# A nanobody against a putative chorismate mutase

The target is a putative chorismate mutase.

Target sequence: MDLADIRREIDQVDDELVNLLEKRMELVSQVVAYKQSSGRAILDRAREQAILDKVAAHVENKQYVETIVDSFADLMRHSREYQNKNLS

Starting nanobody, numbered sequentially like the target: EVQLVESGGGLVQPGGSLTLSCAASGFTFSRSDMAWYRQAPGKKRELVAAIDDLSNTDYMDSVKGRFTISRDNAKNSVYLQMNSLRAEDTAVYYCARDRVTPFRETSWGQGTLVTVSS

Folding the sequences together gives this model.
Amino acid sequence: MDLADIRREIDQVDDELVNLLEKRMELVSQVVAYKQSSGRAILDRAREQAILDKVAAHVENKQYVETIVDSFADLMRHSREYQNKNLS
Amino acid sequence: EVQLVESGGGLVQPGGSLTLSCAASGFTFSRSDMAWYRQAPGKKRELVAAIDDLSNTDYMDSVKGRFTISRDNAKNSVYLQMNSLRAEDTAVYYCARDRVTPFRETSWGQGTLVTVSS
């Protein structure tokens, strides 16, 4: 498999990732609506640590675990940034 | 080299107030999550308050409404305002560059002692 073939397969995976990220953001938007009415804080440190532990446990090929967990941490940070912009 | 230097600890009466400060260096402070932990004699070190790089905060239940964590990215500093202090708040308080993931190392200061006693 040459580089062009690998990149085409990555592009297909990225299409699926975009769809999942959009679904995730729809749920984050419901969290925003809930927090606006309840006054709950955006940061839930214990919840975020639990998510990252669960992600680490679900990764089957452990040589990727640090990269995948770091990516999820960044995803959750971007989610908090979105929430900041939409809760003011 | 990562350095975290706490100050502001001391002896205070119940109901009193203290402000802890932590000066940070050796890392990109503005992109880091920071926290205060405490450890009382014979007890586990516990998270007191956390602040992310967006200034969102989270607190342990027993300090909500009494303690306020804040940061000043221009001064590379994190603060803990402690009001309505109680005897059970007596502990060594540690400034930390918080580990977001289990694969990153938490960086700790040397701690500052807070004693709440009549």
């Amino acid at each position: 498999m040459d580089l062009a073939d690998i990149r085409r397969e990555i592009d297909q995976v990225d299409d699926e990732l975009v769809n999942l990220l959009e679904k995730r953001m729809e749920l984050v938007s419901q969290v925003v609506a809930y927090k606006q009415s309840s006054g709950r804080a955006i940061l839930d440190r214990a919840r975020e640590q639990a998510i990252l532990d669960k992600v680490a446990a679900h990764v089957e090929n452990k040589q990727y675990v640090e990269t995948i967990v770091d990516s999820f941490a960044d995803l959750m940070r971007h989610s908090r940034e979105y929430q900041n912009k939409n809760l003011s | 080299e990562v350095q975290l230097v706490e100050s502001g600890g001391g002896l205070v009466q119940p109901g009193g107030s203290l402000t802890l400060s932590c000066a940070a260096s050796g890392f990109t402070f503005s992109r880091s999550d920071m926290a205060w932990y405490r450890q009382a004699p014979g007890k586990k070190r516990e998270l007191v308050a956390a602040i992310d790089d967006l200034s969102n905060t989270d607190y342990m239940d027993s300090v909500k409404g009494r303690f306020t964590i804040s940061r000043d990215n221009a001064k590379n500093s994190v603060y803990l305002q402690m009001n309505s202090l109680r005897a059970e708040d007596t502990a060594v308080y540690y400034c930390a560059r918080d580990r977001v993931t289990p694969f990153r190392e938490t960086s700790w200061g040397q701690g500052t002692l807070v004693t709440v006693s009549s």

Nothing here was measured; both structures and outcomes are computed predictions.

## CDR2 and Phe103 of CDR3

Leu54Glu replaces a CDR2 leucine that rests against the target's helical residues Arg77, Arg80 and Glu81. Predicted binding is greatly reduced, and no reliable complex emerges. The arginines might seem to invite an acid, but leucine probably uses their aliphatic stems, and a carboxylate could be repelled by target Glu81.

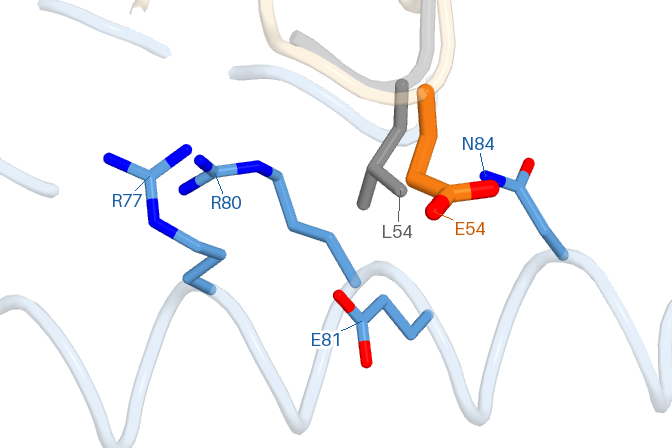
Leu54Glu, with the old side chain in gray, the new in orange, and target Arg77, Arg80, Glu81 and Asn84 in blue. Here and below, any dashes link polar atoms that lie close in one sampled model; only those that persist from model to model count as bonds in the text.

Asn56Pro changes the CDR2 residue lying against Ile42 in a target loop. This sharply reduces predicted binding. The nanobody cannot be placed with confidence, so I can only suggest that proline distorts the backbone or that the amide is missed.

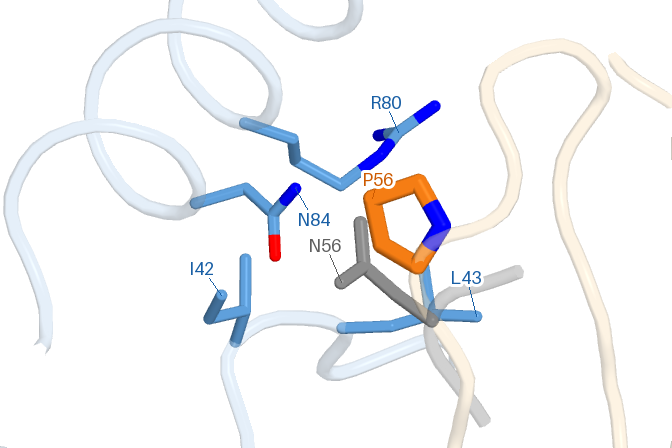
Asn56Pro beside target Ile42, Leu43, Arg80 and Asn84.

In CDR3, Phe103Met exchanges a ring covering target Val65, Glu66 and Val69 for a flexible chain. Predicted binding is essentially unchanged, and the starting design remains the template. Methionine keeps only the Val65 contact, while binder Val100 gains one with target Arg45, perhaps in compensation.

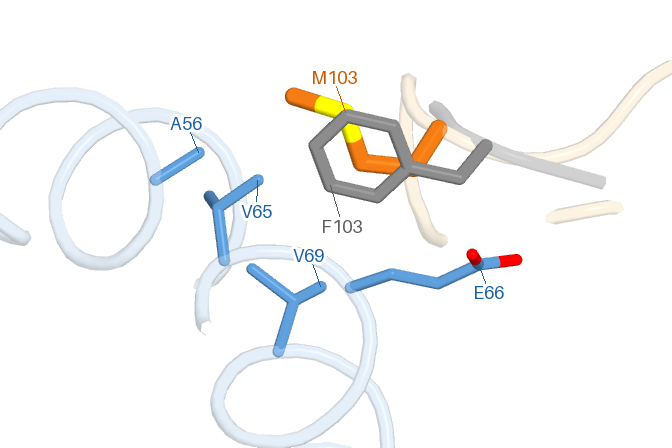
Phe103Met with target Ala56, Val65, Glu66 and Val69.

Asn56Gly removes the side chain that meets target Ile42. The variant has greatly reduced predicted binding and no dependable docking. Since flexible glycine fares like rigid proline, loss of the asparagine itself is the simpler explanation.

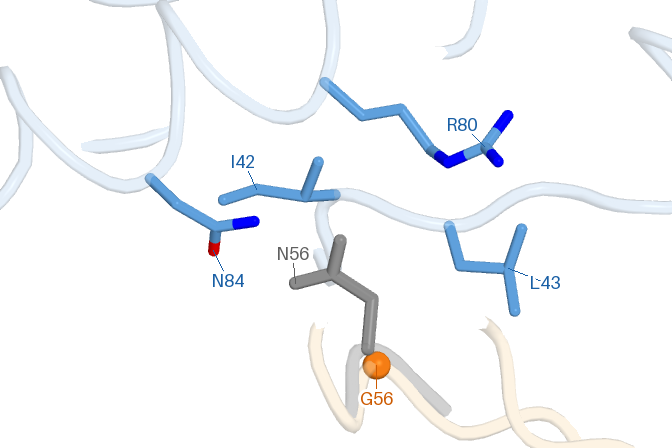
Asn56Gly near target Ile42, Leu43, Arg80 and Asn84.

Asp52Ser takes away a CDR2 carboxylate that lies against target Arg80 and forms a salt bridge with it. Predicted binding is much reduced. There is no trustworthy complex to inspect, but a short, neutral serine presumably cannot replace the charge pair.

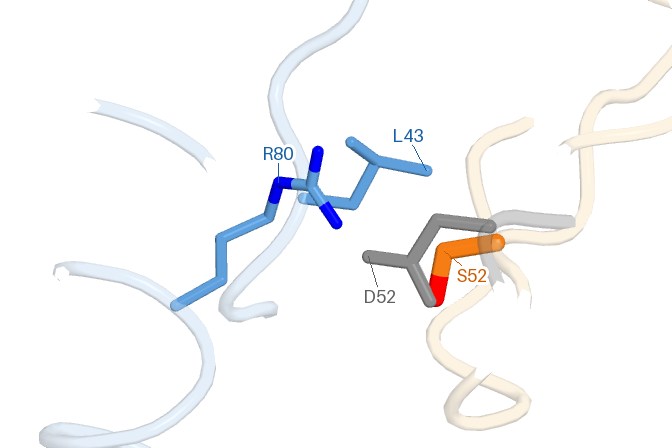
Asp52Ser with target Leu43 and Arg80.

## Around target Arg45

Arg99Thr shortens a CDR3 residue that only grazes target Gln49. Predicted binding improves, and this variant becomes the template. The threonine brushes target Arg45 and binder Val100 settles against that arginine, although binder Thr101 loses its contact with target Val69. Removing a positive charge near Arg45 may let the loop sit more comfortably.

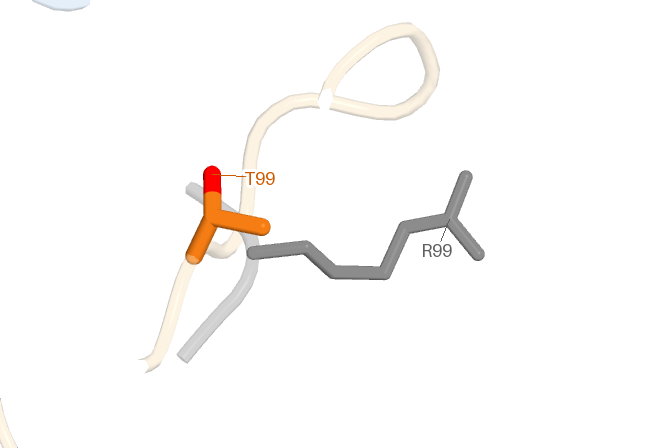
Arg99Thr, with no target residue near enough to be drawn.

Ala50Val + Thr106Ile alters a CDR2 alanine in marginal contact with target Leu43 and Arg45, and a CDR3 threonine with no consistent partner. The pair improves predicted binding, and both are carried forward. Val50 now presses against target Arg45, Ile106 just reaches it, and binder Asp52 and Asn56 gain contact with target Leu43. Better filling around the arginine is plausible, though neither substitution can be credited alone.

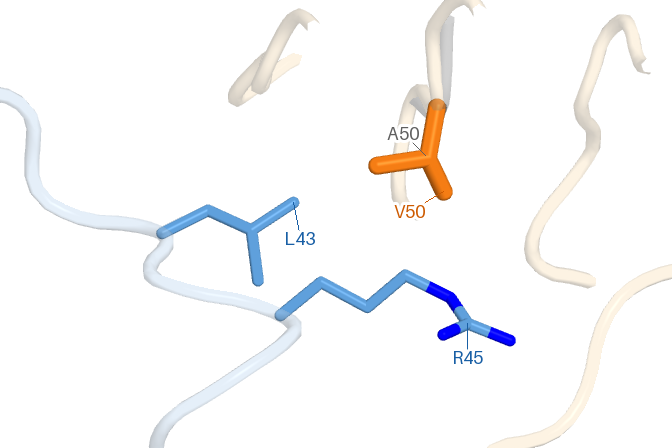
Ala50Val beside target Leu43 and Arg45.

## CDR2 between the target's helix and loop

Asp53Tyr replaces the binder's salt bridge partner for target Arg77. Predicted binding is reduced. The tyrosine lies against target Arg77 and Glu81 and hydrogen bonds to the latter, but binder Leu54 loses touch with Arg77. The new contacts apparently do not repay the lost charge pair and leucine packing.

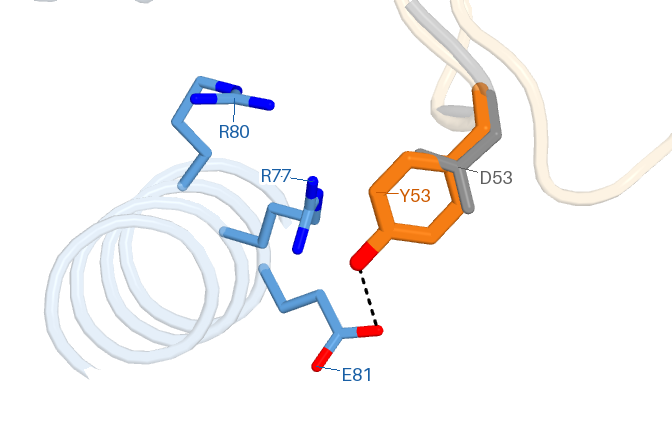
Asp53Tyr with target Arg77, Arg80 and Glu81.

Leu54Thr + Asn56Ser shrinks two binder residues, the first touching target Arg77, Arg80 and Glu81, the second Ile42 and Leu43. The reduction in predicted binding is large, and the model finds no convincing arrangement. Either could be responsible, as both positions have already proved sensitive.

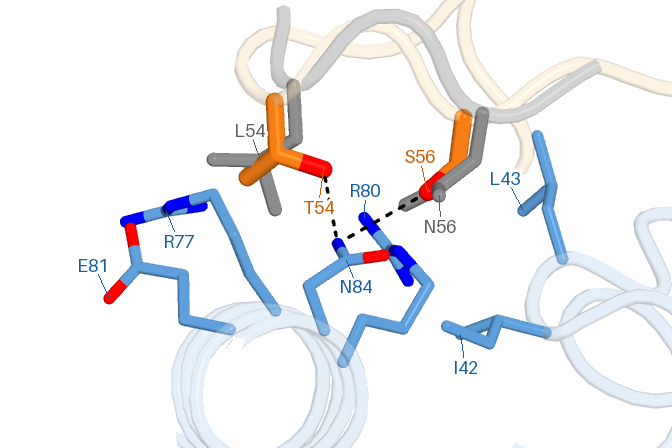
Leu54Thr + Asn56Ser among target Ile42, Leu43, Arg77, Arg80, Glu81 and Asn84.

Asp53Tyr + Leu54Gly removes both the salt bridge to target Arg77 and the leucine spanning Arg77, Arg80 and Glu81. Here predicted binding is greatly reduced. Tyrosine still meets Arg77, but glycine holds no lasting contact. Binder Asp33 pairs with target Arg77 and binder Asn56 hydrogen bonds to target Asn84, without rescuing the variant. The deeper loss than with Asp53Tyr alone points to the leucine's packing.

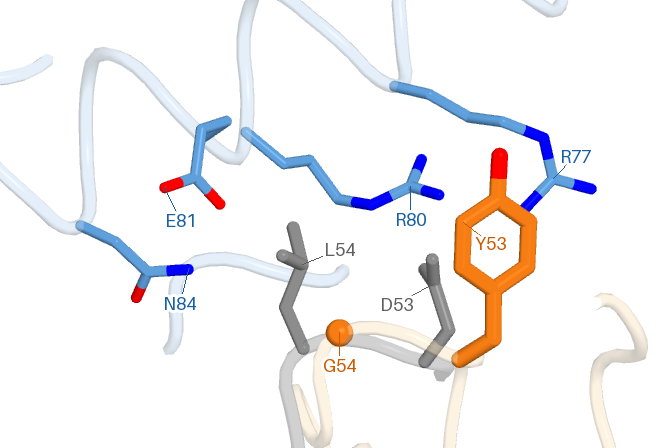
Asp53Tyr + Leu54Gly with target Arg77, Arg80, Glu81 and Asn84.

Asn56Phe + Asp58Asn changes the residues facing the target's loop. Binder Asn56 touches target Ile42 and Leu43; binder Asp58 touches Leu43, hydrogen bonds to the Arg45 backbone and sits near the like charge of target Asp44. Together they strongly reduce predicted binding. Phenylalanine reaches target Ile42, Arg80 and Asn84, and Asn58 bonds to the backbone of Leu43 and Arg45, while binder Val100 leaves target Leu52. These reasonable-looking contacts do not explain so large a loss.

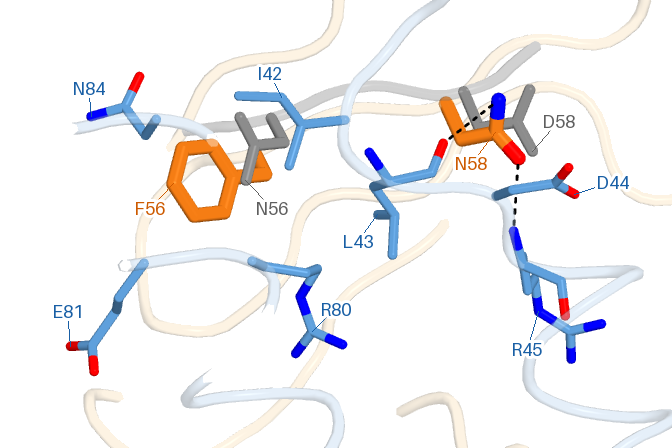
Asn56Phe + Asp58Asn with target Ile42, Leu43, Asp44, Arg45, Arg80 and Asn84.

## CDR3 and CDR2 against the target's helices

Pro102Asp puts an acid in place of a CDR3 proline resting on target Val69. The result is reduced predicted binding. The aspartate lands near the target's own Asp53, so repulsion is a likely cause, perhaps with lost loop rigidity. Among other shifts, binder Val100 gains a backbone hydrogen bond to target Gln49, while framework Tyr37 loses its bond to target Arg45.

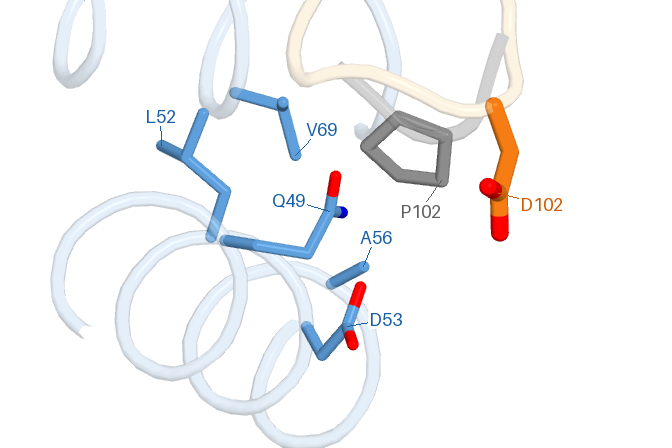
Pro102Asp near target Gln49, Leu52, Asp53, Ala56 and Val69.

Asp52Tyr + Asp58Gln replaces two CDR2 acids that touch target Leu43, one paired with Arg80 and the other bonded to the Arg45 backbone. Predicted binding is severely reduced. Tyrosine hydrogen bonds to target Arg45 and Glu48, and glutamine to the backbone of Asp44 and Arg45. However, the Arg80 salt bridge is gone, and binder Tyr37, Leu54 and Asn56 lose their interactions with target Arg45, Arg80 and Ile42, respectively. This fits a need for Asp52, though the glutamine may contribute.

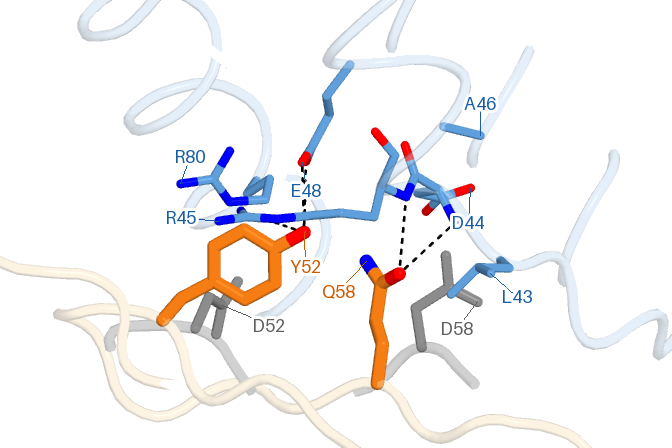
Asp52Tyr + Asp58Gln with target Leu43, Asp44, Arg45, Glu48 and Arg80.

Leu54Tyr + Thr101Ala enlarges the leucine on target Arg77, Arg80 and Glu81, and trims a CDR3 threonine that, in this template, touches target Leu52 and Val69. A large reduction in predicted binding follows. Tyrosine engages only Glu81, adding a hydrogen bond, and alanine scarcely reaches target Leu52 and Asp70. Binder Asp52 and Asn56 also let go of target Leu43. Packing seems to suffer at both sites, and their shares cannot be separated.

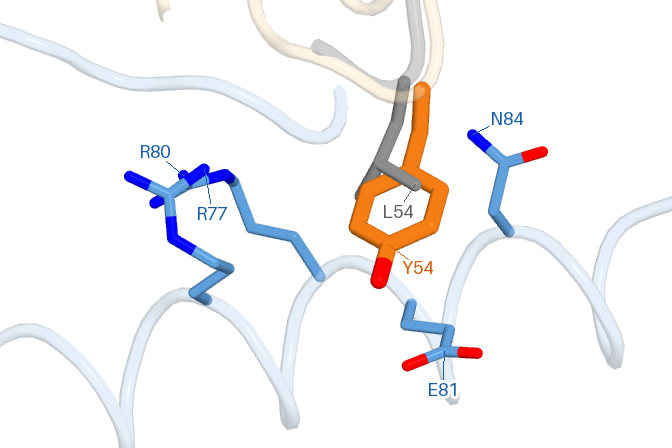
Leu54Tyr beside target Arg77, Arg80, Glu81 and Asn84.

Thr101Asn swaps that same threonine, against target Leu52 and Val69, for an amide. Predicted binding is improved, making this the new template. Asn101 hydrogen bonds to target Asp70, and binder Val100 shifts from target Leu52 to Glu48. The longer polar side chain probably gains more from reaching the acid than it gives up in packing.

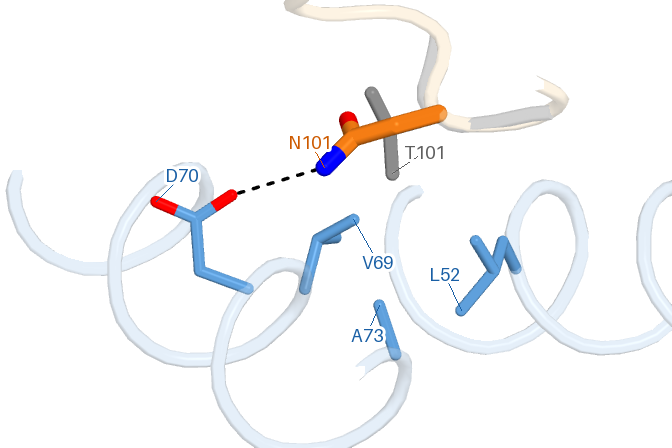
Thr101Asn with target Leu52, Val69, Asp70 and Ala73.

Asp53Tyr + Phe103Tyr removes the salt bridge to target Arg77 and adds a hydroxyl to the ring covering target Ala56, Val65, Glu66 and Val69. This combination reduces predicted binding. Tyr103 keeps those contacts, while Tyr53 again meets target Arg77 and Glu81 as binder Leu54 loses Arg77. The resemblance to Asp53Tyr alone makes position 53 the likelier cause, without clearing Tyr103.

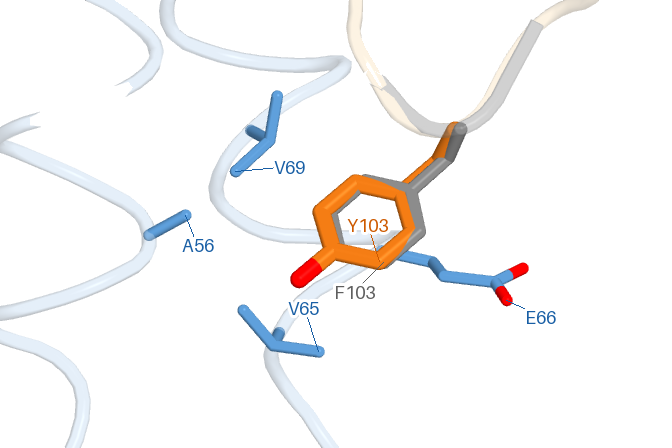
Phe103Tyr against target Ala56, Val65, Glu66 and Val69.

Asp98Phe replaces the CDR3 acid that forms a salt bridge with target Arg45. Predicted binding is reduced. The ring lies against the arginine, as does binder Asp58, but binder Tyr37 and the Thr99 backbone lose their hydrogen bonds to it. The aspartate may therefore both balance the arginine's charge and position it for other partners.

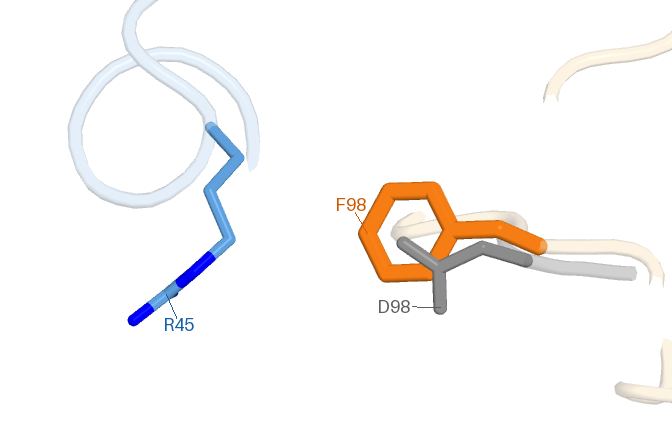
Asp98Phe beside target Arg45.

## The whole interface

The best design carries Ala50Val + Arg99Thr + Thr101Asn + Thr106Ile. Its modelled interface is confident, and its predicted binding is greatly improved over the start.

Final sequence: EVQLVESGGGLVQPGGSLTLSCAASGFTFSRSDMAWYRQAPGKKRELVAVIDDLSNTDYMDSVKGRFTISRDNAKNSVYLQMNSLRAEDTAVYYCARDTVNPFREISWGQGTLVTVSS

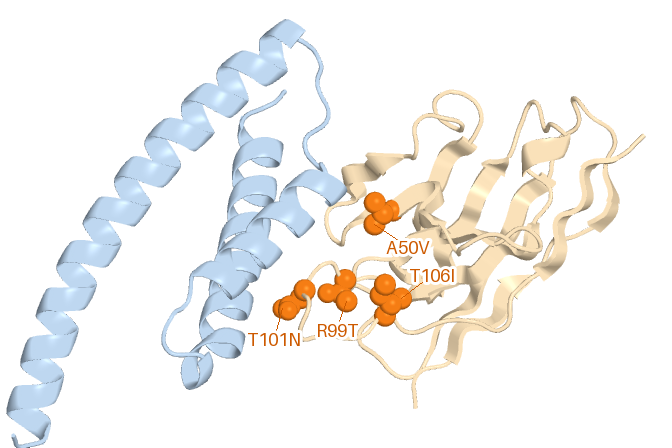
The final complex, with the target pale blue, the binder pale orange and the substituted side chains as orange spheres.

The predictions favor a binder that surrounds target Arg45, with an acid at 98, hydrogen bonds from Tyr37 and the backbone at 99, and aliphatic packing from Leu47, Val50 and Val100. Threonine is preferred to arginine at 99, and Val50 and Ile106 are supported as a pair.

In CDR2, they favor acids at 52 and 53 for target Arg80 and Arg77, leucine at 54 along that helix, and asparagine at 56 against the target's loop. Binder Asp58 stays, but is never tested alone. In CDR3, they favor an amide at 101 joining binder Arg104 at target Asp70, proline at 102, and a hydrophobic residue at 103, where methionine does about as well as phenylalanine.

They disfavor an acid at binder position 54 or 102, shrinking the side chains at 54 and 56, and trading salt bridges for aromatic bulk, even when the ring makes new contacts.